Editing a minibinder against a metal-sulfur cluster assembly factor

The binder covered a set of beta strands, a neighbouring helix and several loops on a metal-sulfur cluster assembly factor from the Bacteroidota/Chlorobiota group. This surface mixed acidic, aromatic and aliphatic side chains, with lysines in the loops. Every structure and binding effect here was a computed estimate, and none was measured.

Target sequence: MAKHFPDFKVRVDIEGQSAGGEGKENKKEEAASPEEIRKVEDDIYELLKQVIDPEIGIDIINLGLIYNIVYDGKKHVYIEMTLSTPACPLSDALVSSVKNIIKTKYPDFDVDVELTFDPPWDTSMISEEGKRRLGMI

Starting binder: QPYDPDFLENLYRILRFFYRRARRRRPGPVEEEELVRYFYDWVRRNYGPAAASRELERWIRRAIRRLRRRR

Here is the predicted structure of the unmutated complex.
């Protein structure tokens, strides 16, 4: 998930603040716990294995096209992904497939996909399983 | 009601997404105050007004400055 960006950790106390109880009781109880967030993100990762890159013919997870998946614990999912070919004419269809596979299981989710070419994709990003399926090992 | 460190960690991951999007979509440096207002409003809409405090606003500024320095 965060392989190409070191996690930024914020100090627990927000510069020494410990005061709770001023907040209204709205909305905050509805957000998933960190464990639930990770479980949903892992589930989305597995769902994305069903999305096939039309240029290469294997799934976008094993190709290493997914750079990041972030679930907010409520209804928003943010995905950074790339393409095996930057000028791919099927990029819109691939992005739609990513959104649709997630919405098949999570129909109320708002899925926001950002195509990025930073870092540029190359074949070193293909998983060991992907390399085996492509006859590279 | 203090800010949970895990909540802030997840907010940082989401802010990073918006920061990287802003950097990709416009030439030049990310406009700090524009992103601060955008993300502050986003937190307010999604987690309610109680989550959107002056302390969160200061945290957002620090986080954006750290993202800028690393990238």
């Amino acid at each position: 998930m965060a392989k190409h960006f070191p996690d930024f950790k914020v100090r627990v106390d927000i510069e020494g603040q410990s005061a709770g109880g001023e907040g209204k009781e709205n909305k905050k109880e509805e957000a998933a716990s960190p464990e639930e967030i990770r479980k949903v993100e892992d589930d989305i990762y597995e769902l994305l294995k069903q999305v096939i890159d039309p240029e290469i013919g294997i799934d976008i997870i094993n190709l290493g096209l997914i750079y990041n998946i972030v679930y907010d614990g409520k209804k928003h999912v943010y995905i950074e992904m790339t393409l095996s070919t930057p000028a791919c004419p099927l990029s819109d269809a691939l992005v739609s497939s990513v959104k649709n596979i997630i919405k098949t299981k999570y129909p109320d989710f708002d899925v926001d996909v950002e195509l990025t070419f930073d870092p540029p994709w190359d074949t070193s990003m293909i998983s060991e399983e992907g390399k085996r399926r492509l006859g590279m090992i | 009601q203090p800010y949970d460190p895990d909540f802030l960690e997840n907010l940082y991951r989401i802010l990073r997404f918006f920061y990287r999007r802003a950097r990709r979509r416009r030439p030049g440096p990310v406009e700090e105050e524009e992103l601060v207002r955008y993300f502050y409003d986003w937190v307010r809409r999604n987690y309610g007004p109680a989550a959107a405090s002056r302390e969160l606003e200061r945290w957002i500024r620090r986080a954006i400055r750290r993202l800028r320095r690393r990238r």

The 71-residue binder had three helices and met the target mainly through the first two. Each design was made from the best one so far, the parent, and compared with it.

The interaction made by the W42Y, Y47F design was predicted to keep about the strength of the parent. In binder helix 2, Trp42 had lain against target Tyr78 and hydrogen bonded to it. Tyr42 did both and also bonded to target Asp72. Phe47, lacking a hydroxyl, gave up the bond from Tyr47 to the Asp72 backbone but rested against target Asp72 and Lys74. The pose shifted, and gains and losses may have cancelled. Neither edit was kept.

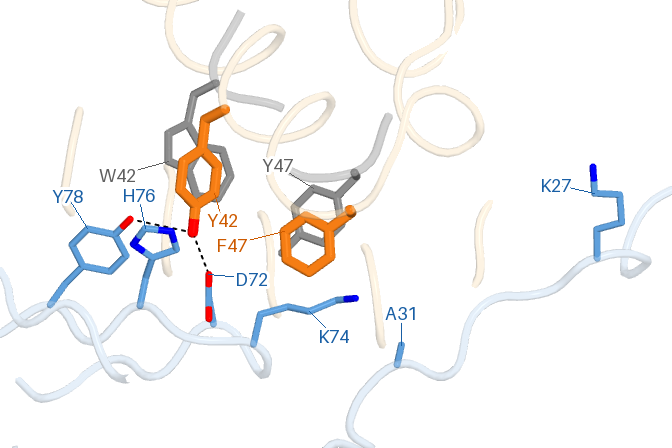
W42Y and Y47F near target Asp72, Lys74 and Tyr78, with old side chains gray, new ones orange and target residues blue. The close-ups each come from a single predicted structure, whose polar contacts are dashed; some don't hold up in repeat predictions, and the text doesn't count them.

R37E gave a worse predicted binder. Neither arginine nor glutamate at this helix 2 position held a steady target contact. The pose moved, bringing binder Trp42 against target Asp72 and binder Tyr47 against target Ala31, but the contacts did not explain the loss. The edit was dropped.

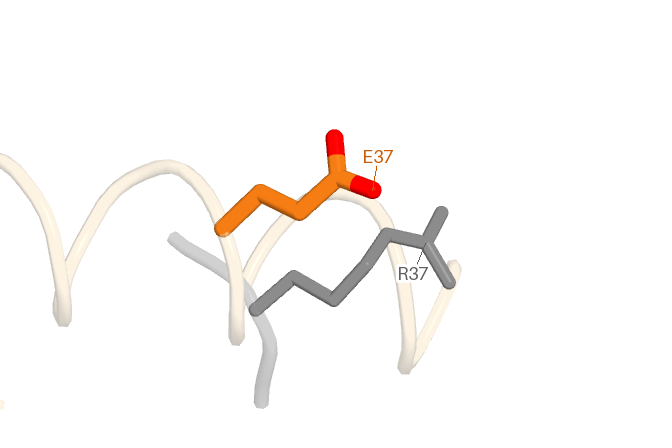
R37E, with no target residue close enough to draw.

The modelled interaction between the target and the R25L, G48P design suffered badly. No reliable pose emerged. Arg25, in binder helix 1, had formed a salt bridge with target Glu114, which leucine could not make. Gly48, in the loop after helix 2, had only grazed target Lys27, but proline would restrict the backbone there. Either edit could have been responsible, and both were discarded.

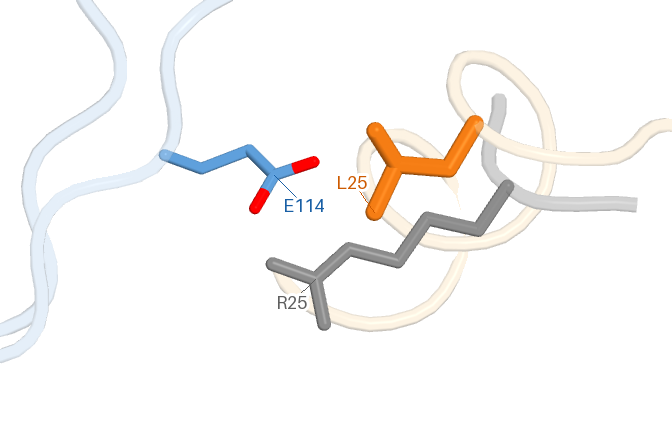
R25L laid onto the parent's pose, beside target Glu114.

The Q1T design showed essentially unchanged predicted binding. Gln1, at the binder's tip, had brushed target Ala19 and Lys28, and Thr1 had no lasting contact. Those touches apparently mattered little, and the parent stayed.

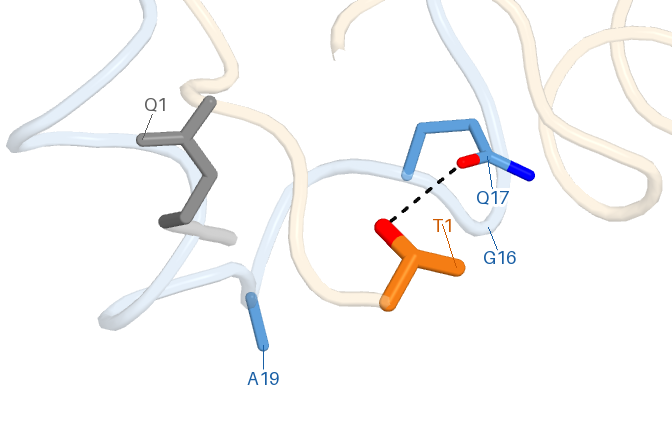
Q1T near target Gly16, Gln17 and Ala19, with the old binder laid onto the new pose.

With F17W and E55Q, predicted binding weakened sharply. Phe17, in binder helix 1, had sat among target Tyr78, Glu80, Asp112 and Glu114, while Glu55 in helix 3 had no steady partner. A larger ring might have crowded the strands, but the design could not be placed with confidence and the edits were not tested separately. Both were dropped.

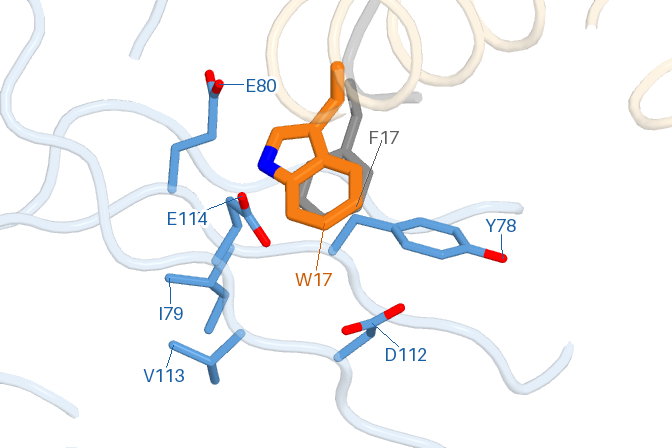
F17W laid onto the parent's pose, among target Tyr78, Glu80, Asp112 and Glu114.

P2S with Y47F left the binder's predicted hold on the target tighter than the parent's. Near the binder's N terminus, Pro2 had leaned on target Ala19, whereas Ser2 lightly touched target Gly21, Glu22, Lys24 and Lys27. Phe47 again lacked the bond to the target Asp72 backbone and stayed against Lys74, so that bond seemed dispensable. A more flexible, polar terminus may have suited the charged target loop, though neither edit could be credited alone. This design became the parent.

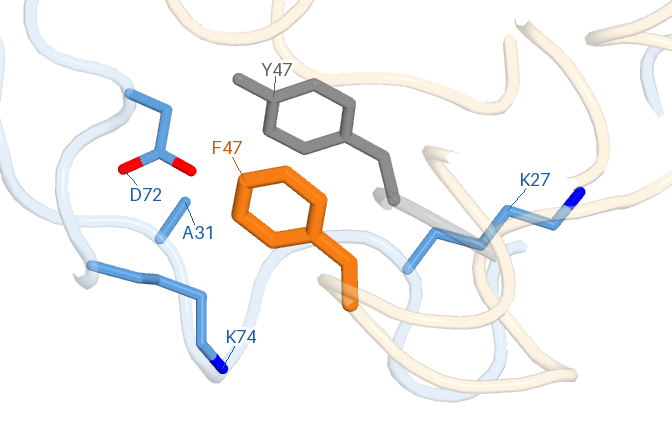
Y47F beside target Lys27, Ala31, Asp72 and Lys74.

The interaction made by R37E on this parent was computed to retain about the same strength. The pose shifted, and binder position 37 again had no steady contact with either side chain. The earlier penalty thus seemed to depend on the surrounding sequence. The edit was not kept.

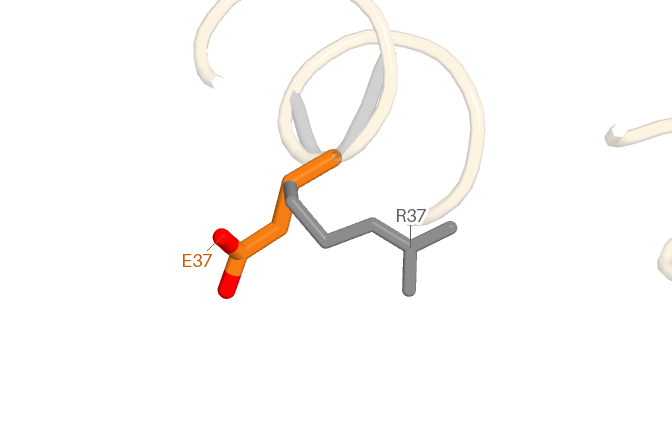
R37E with the old binder laid onto the new pose and no target residue near enough to draw.

P27A brought no real change in predicted binding. In the loop between binder helices 1 and 2, neither proline nor alanine engaged the target consistently, although the pose moved. The parent was retained.

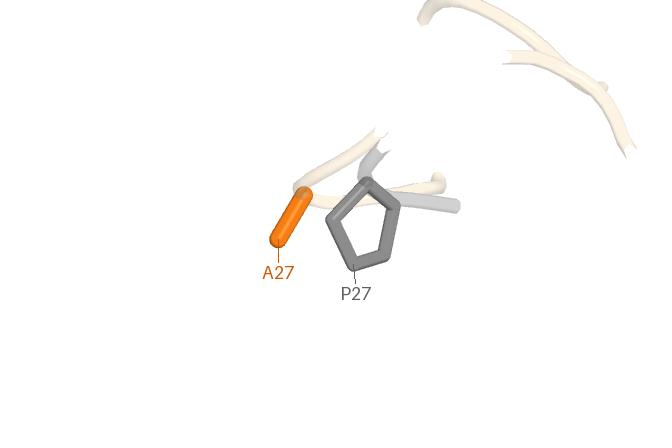
P27A, with no target residue within drawing range.

The predicted interaction between the target and the N10V, F18V design suffered heavily. In binder helix 1, Asn10 had touched target Ile37 and hydrogen bonded to the backbone of target Tyr71, while Phe18 had lain against target Tyr78. Valine could supply neither that bond nor a ring, and it favors helices poorly. Any of these costs might explain why no dependable pose was found. Both edits were dropped.

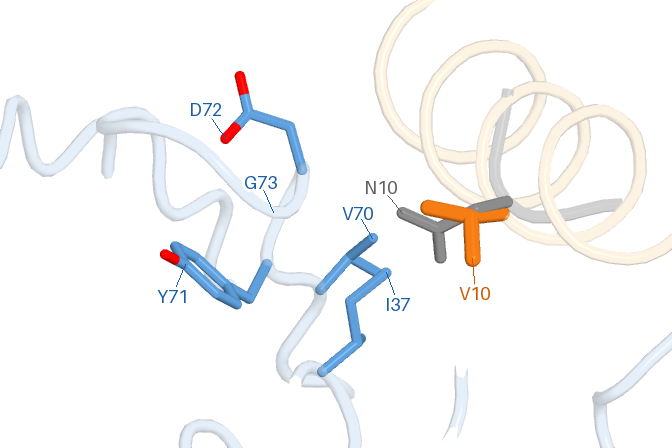
N10V laid onto the parent's pose, near target Ile37, Val70 and Tyr71.

The Q1S, F47R design showed greatly reduced predicted binding. Its placement was uncertain. Binder Gln1 had only skimmed target Glu22 and Lys24, while Phe47 had rested against target Lys74. Arginine would replace a ring with a positive charge beside that lysine. Since position 1 had tolerated threonine, F47R was the likelier cause, though this was not isolated. Neither edit was kept.

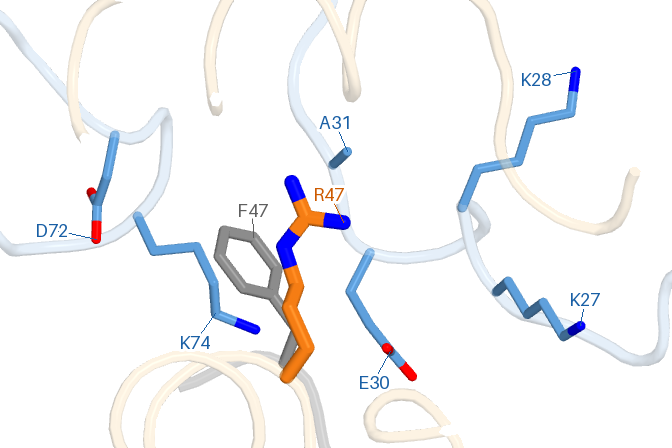
F47R laid onto the parent's pose, near target Lys27, Asp72 and Lys74.

With E9P and A51N, modelled binding weakened greatly. Binder Glu9 had made a salt bridge with target Arg11, and Ala51, in the loop before helix 3, had no regular contact. Proline would remove the bridge and could distort helix 1, but with no trustworthy pose and two edits, this remained an inference. Both were discarded.

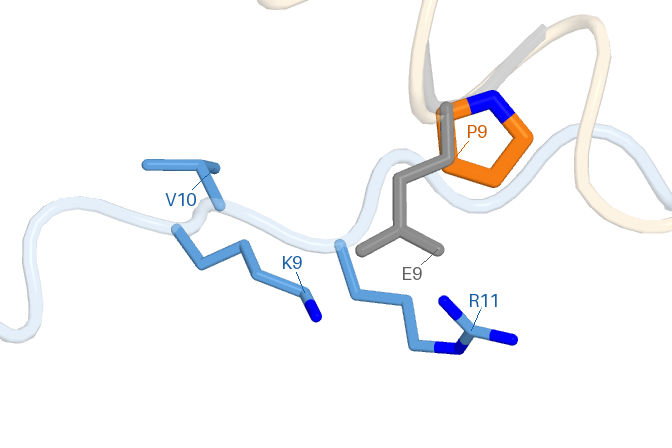
E9P laid onto the parent's pose, near target Lys9, Val10 and Arg11.

A51Q with E55D left the predicted hold on the target about as it was. The pose shifted and the longer binder Gln51 just reached target Glu30, while position 55 had no stable contact as either acid. Both positions appeared peripheral, and the parent stayed.

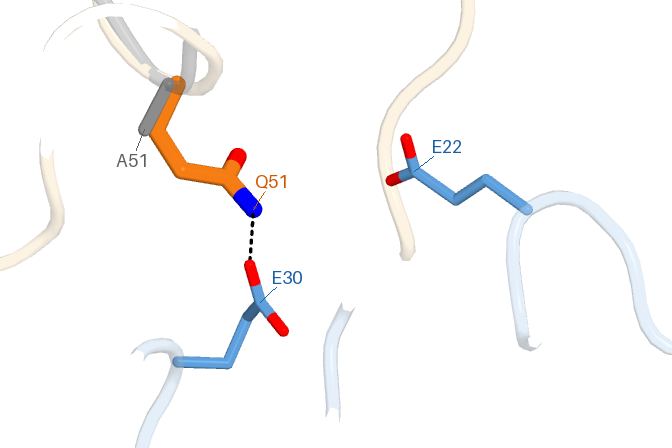
A51Q near target Glu22 and Glu30, with the old binder laid onto the new pose.

The interaction made by the I14V, W42Y design was predicted to gain strength over the parent. In binder helix 1, the smaller Val14 kept the contacts of Ile14 with target Asp72 and Tyr78. Trp42 had lain against both and hydrogen bonded to Tyr78. Tyr42 bonded to both and nestled against target His76 and Tyr78. As the pose shifted, binder Phe47 also reached target Ala31 and Asp72. W42Y had earlier been part of a neutral pair, so the gain may have needed the extra room left by valine, or Ser2. Both edits were carried forward.

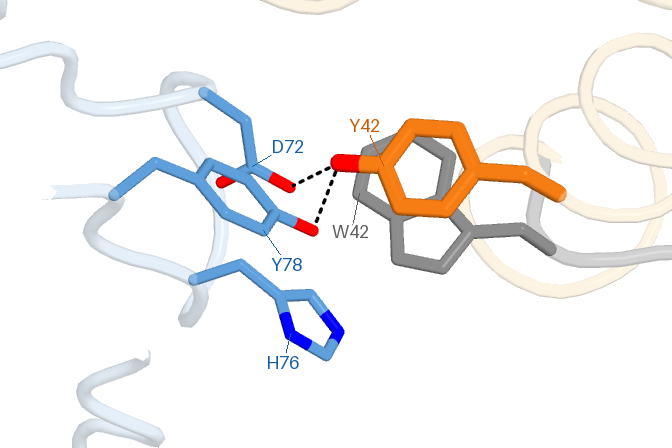
W42Y beside target Asp72, His76 and Tyr78.

P27A, made on this parent, gave a better predicted binder. As before, the binder's loop position had no steady target contact with either residue, and the pose shifted. The contacts did not explain the gain. A freer loop might have helped the helices settle once positions 14 and 42 had changed, which would fit the earlier neutral result. This design became the parent.

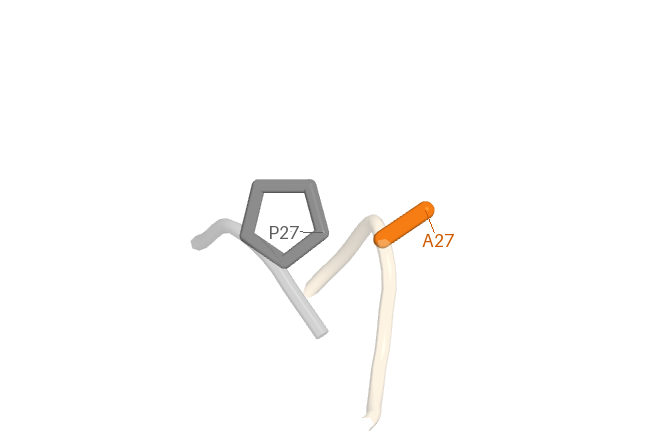
P27A, with no target residue close enough to show.

The computed interaction between the target and the E9R, F17I design suffered severely. No convincing pose was obtained. Binder Glu9 had no steady contact in this parent, whereas Phe17 still lay across target Tyr78, Glu80, Asp112 and Glu114. Branched isoleucine might not cover those strands as a flat ring did. Together with the tryptophan design, this suggested a close fit for phenylalanine, although the charge reversal at position 9 could have contributed. Both edits were dropped.

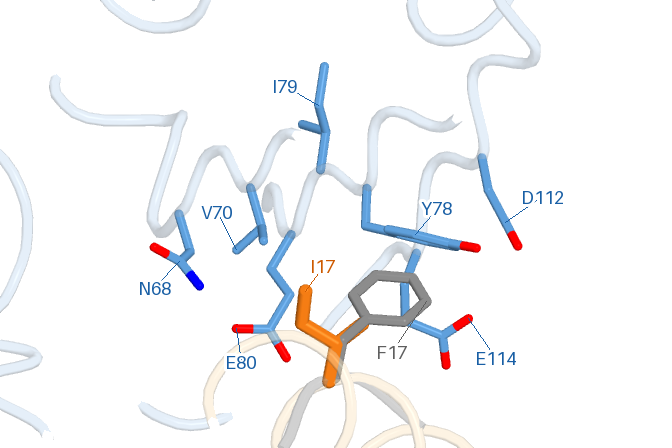
F17I laid onto the parent's pose, among target Tyr78, Glu80, Asp112 and Glu114.

The E9M, R16D design showed much reduced predicted binding. It had no reliable pose. In binder helix 1, Glu9 had lacked a steady partner, and Arg16, salt bridged to target Glu80 in the starting design, had only grazed it in this parent. Aspartate might have been repelled by that acid and could have destabilized the helix. However, every design altering Glu9 had fared badly, so its loss could not be dismissed. Neither edit was kept.

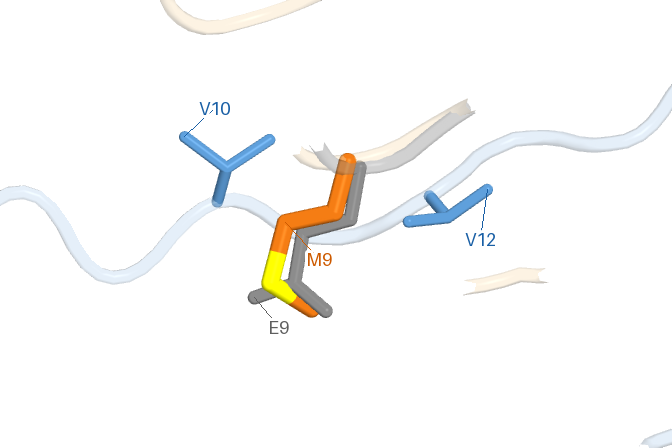
E9M laid onto the parent's pose, near target Val10 and Val12.

With Y42F and F47M, predicted binding fell steeply. Phenylalanine lacked the hydroxyl through which binder Tyr42 had bonded to target Asp72 and Tyr78. Flexible methionine replaced the Phe47 ring that had lain against target Ala31, Asp72 and Lys74. Either loss could have undermined helix 2, and no credible pose was available to tell which. The parent stayed.

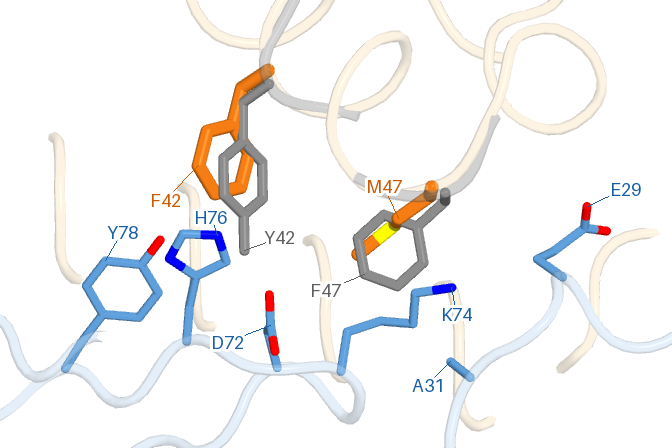
Y42F and F47M laid onto the parent's pose, near target Ala31, Asp72, Lys74 and Tyr78.

F7M with V14W left the binder's predicted hold far looser than the parent's. In binder helix 1, Phe7 had touched target Ala31, and Val14 had fitted against target Asp72 and Tyr78. Tryptophan was probably too bulky for a site that had accepted isoleucine and valine, though the pose was unresolved and losing the Phe7 ring might also have mattered. Both edits were discarded.

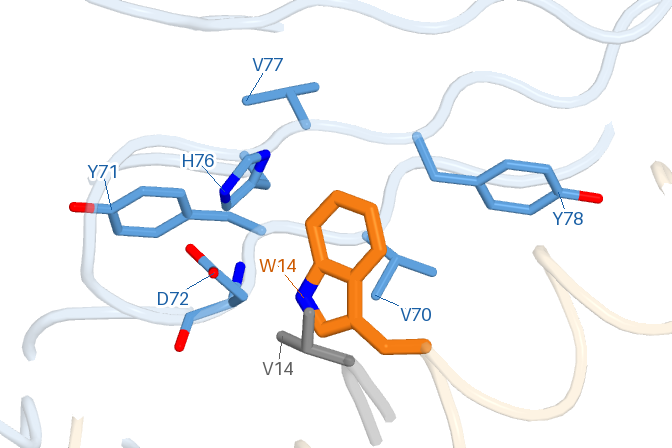
V14W near target Val70, Asp72, His76 and Tyr78.

The best design overall carried P2S, I14V, P27A, W42Y and Y47F. It was predicted to bind far better than the starting design, with a confidently modelled interface.

Final binder: QSYDPDFLENLYRVLRFFYRRARRRRAGPVEEEELVRYFYDYVRRNFGPAAASRELERWIRRAIRRLRRRR

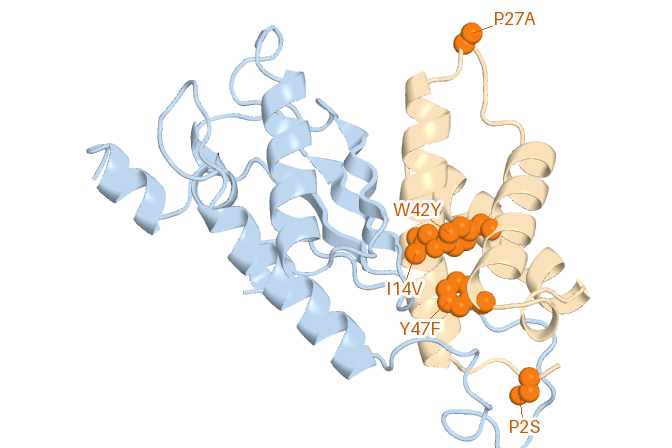
The whole final complex, with the target pale blue, the binder pale orange and side chains that differ from the start as orange spheres.

Taken together, the predictions favored a binder that surrounded target Tyr78 with a modest aliphatic side chain at position 14, phenylalanines at 17 and 18, and a tyrosine at 42 whose hydroxyl also reached target Asp72. An aromatic ring at binder position 47 suited target Lys74 and needed no hydroxyl. Serine at 2, hydrogen bonded to target Asn26 in the final model, and alanine at 27 completed the favored combination, the latter helping only in the later background.

Polar contacts flanked this centre. Binder Arg20, Arg21, Arg24 and Arg25 paired with the target's acidic patch of Glu80, Asp112 and Glu114, and binder Arg13 paired with target Glu41. Binder Asn10 bonded to the target Tyr71 backbone, and binder Asn46 to target Lys74 and His76. These contacts persisted from start to finish, but none was tested alone.

The predictions disfavored designs with tryptophan at binder position 14 or 17, without a ring at 17, 18 or 47, or without the hydrogen-bonding group at 10 or 42. The same held for an acid at 16, leucine at 25, proline at 48 and replacements of Glu9. Each of these came paired with another edit, so they were cautions more than established causes.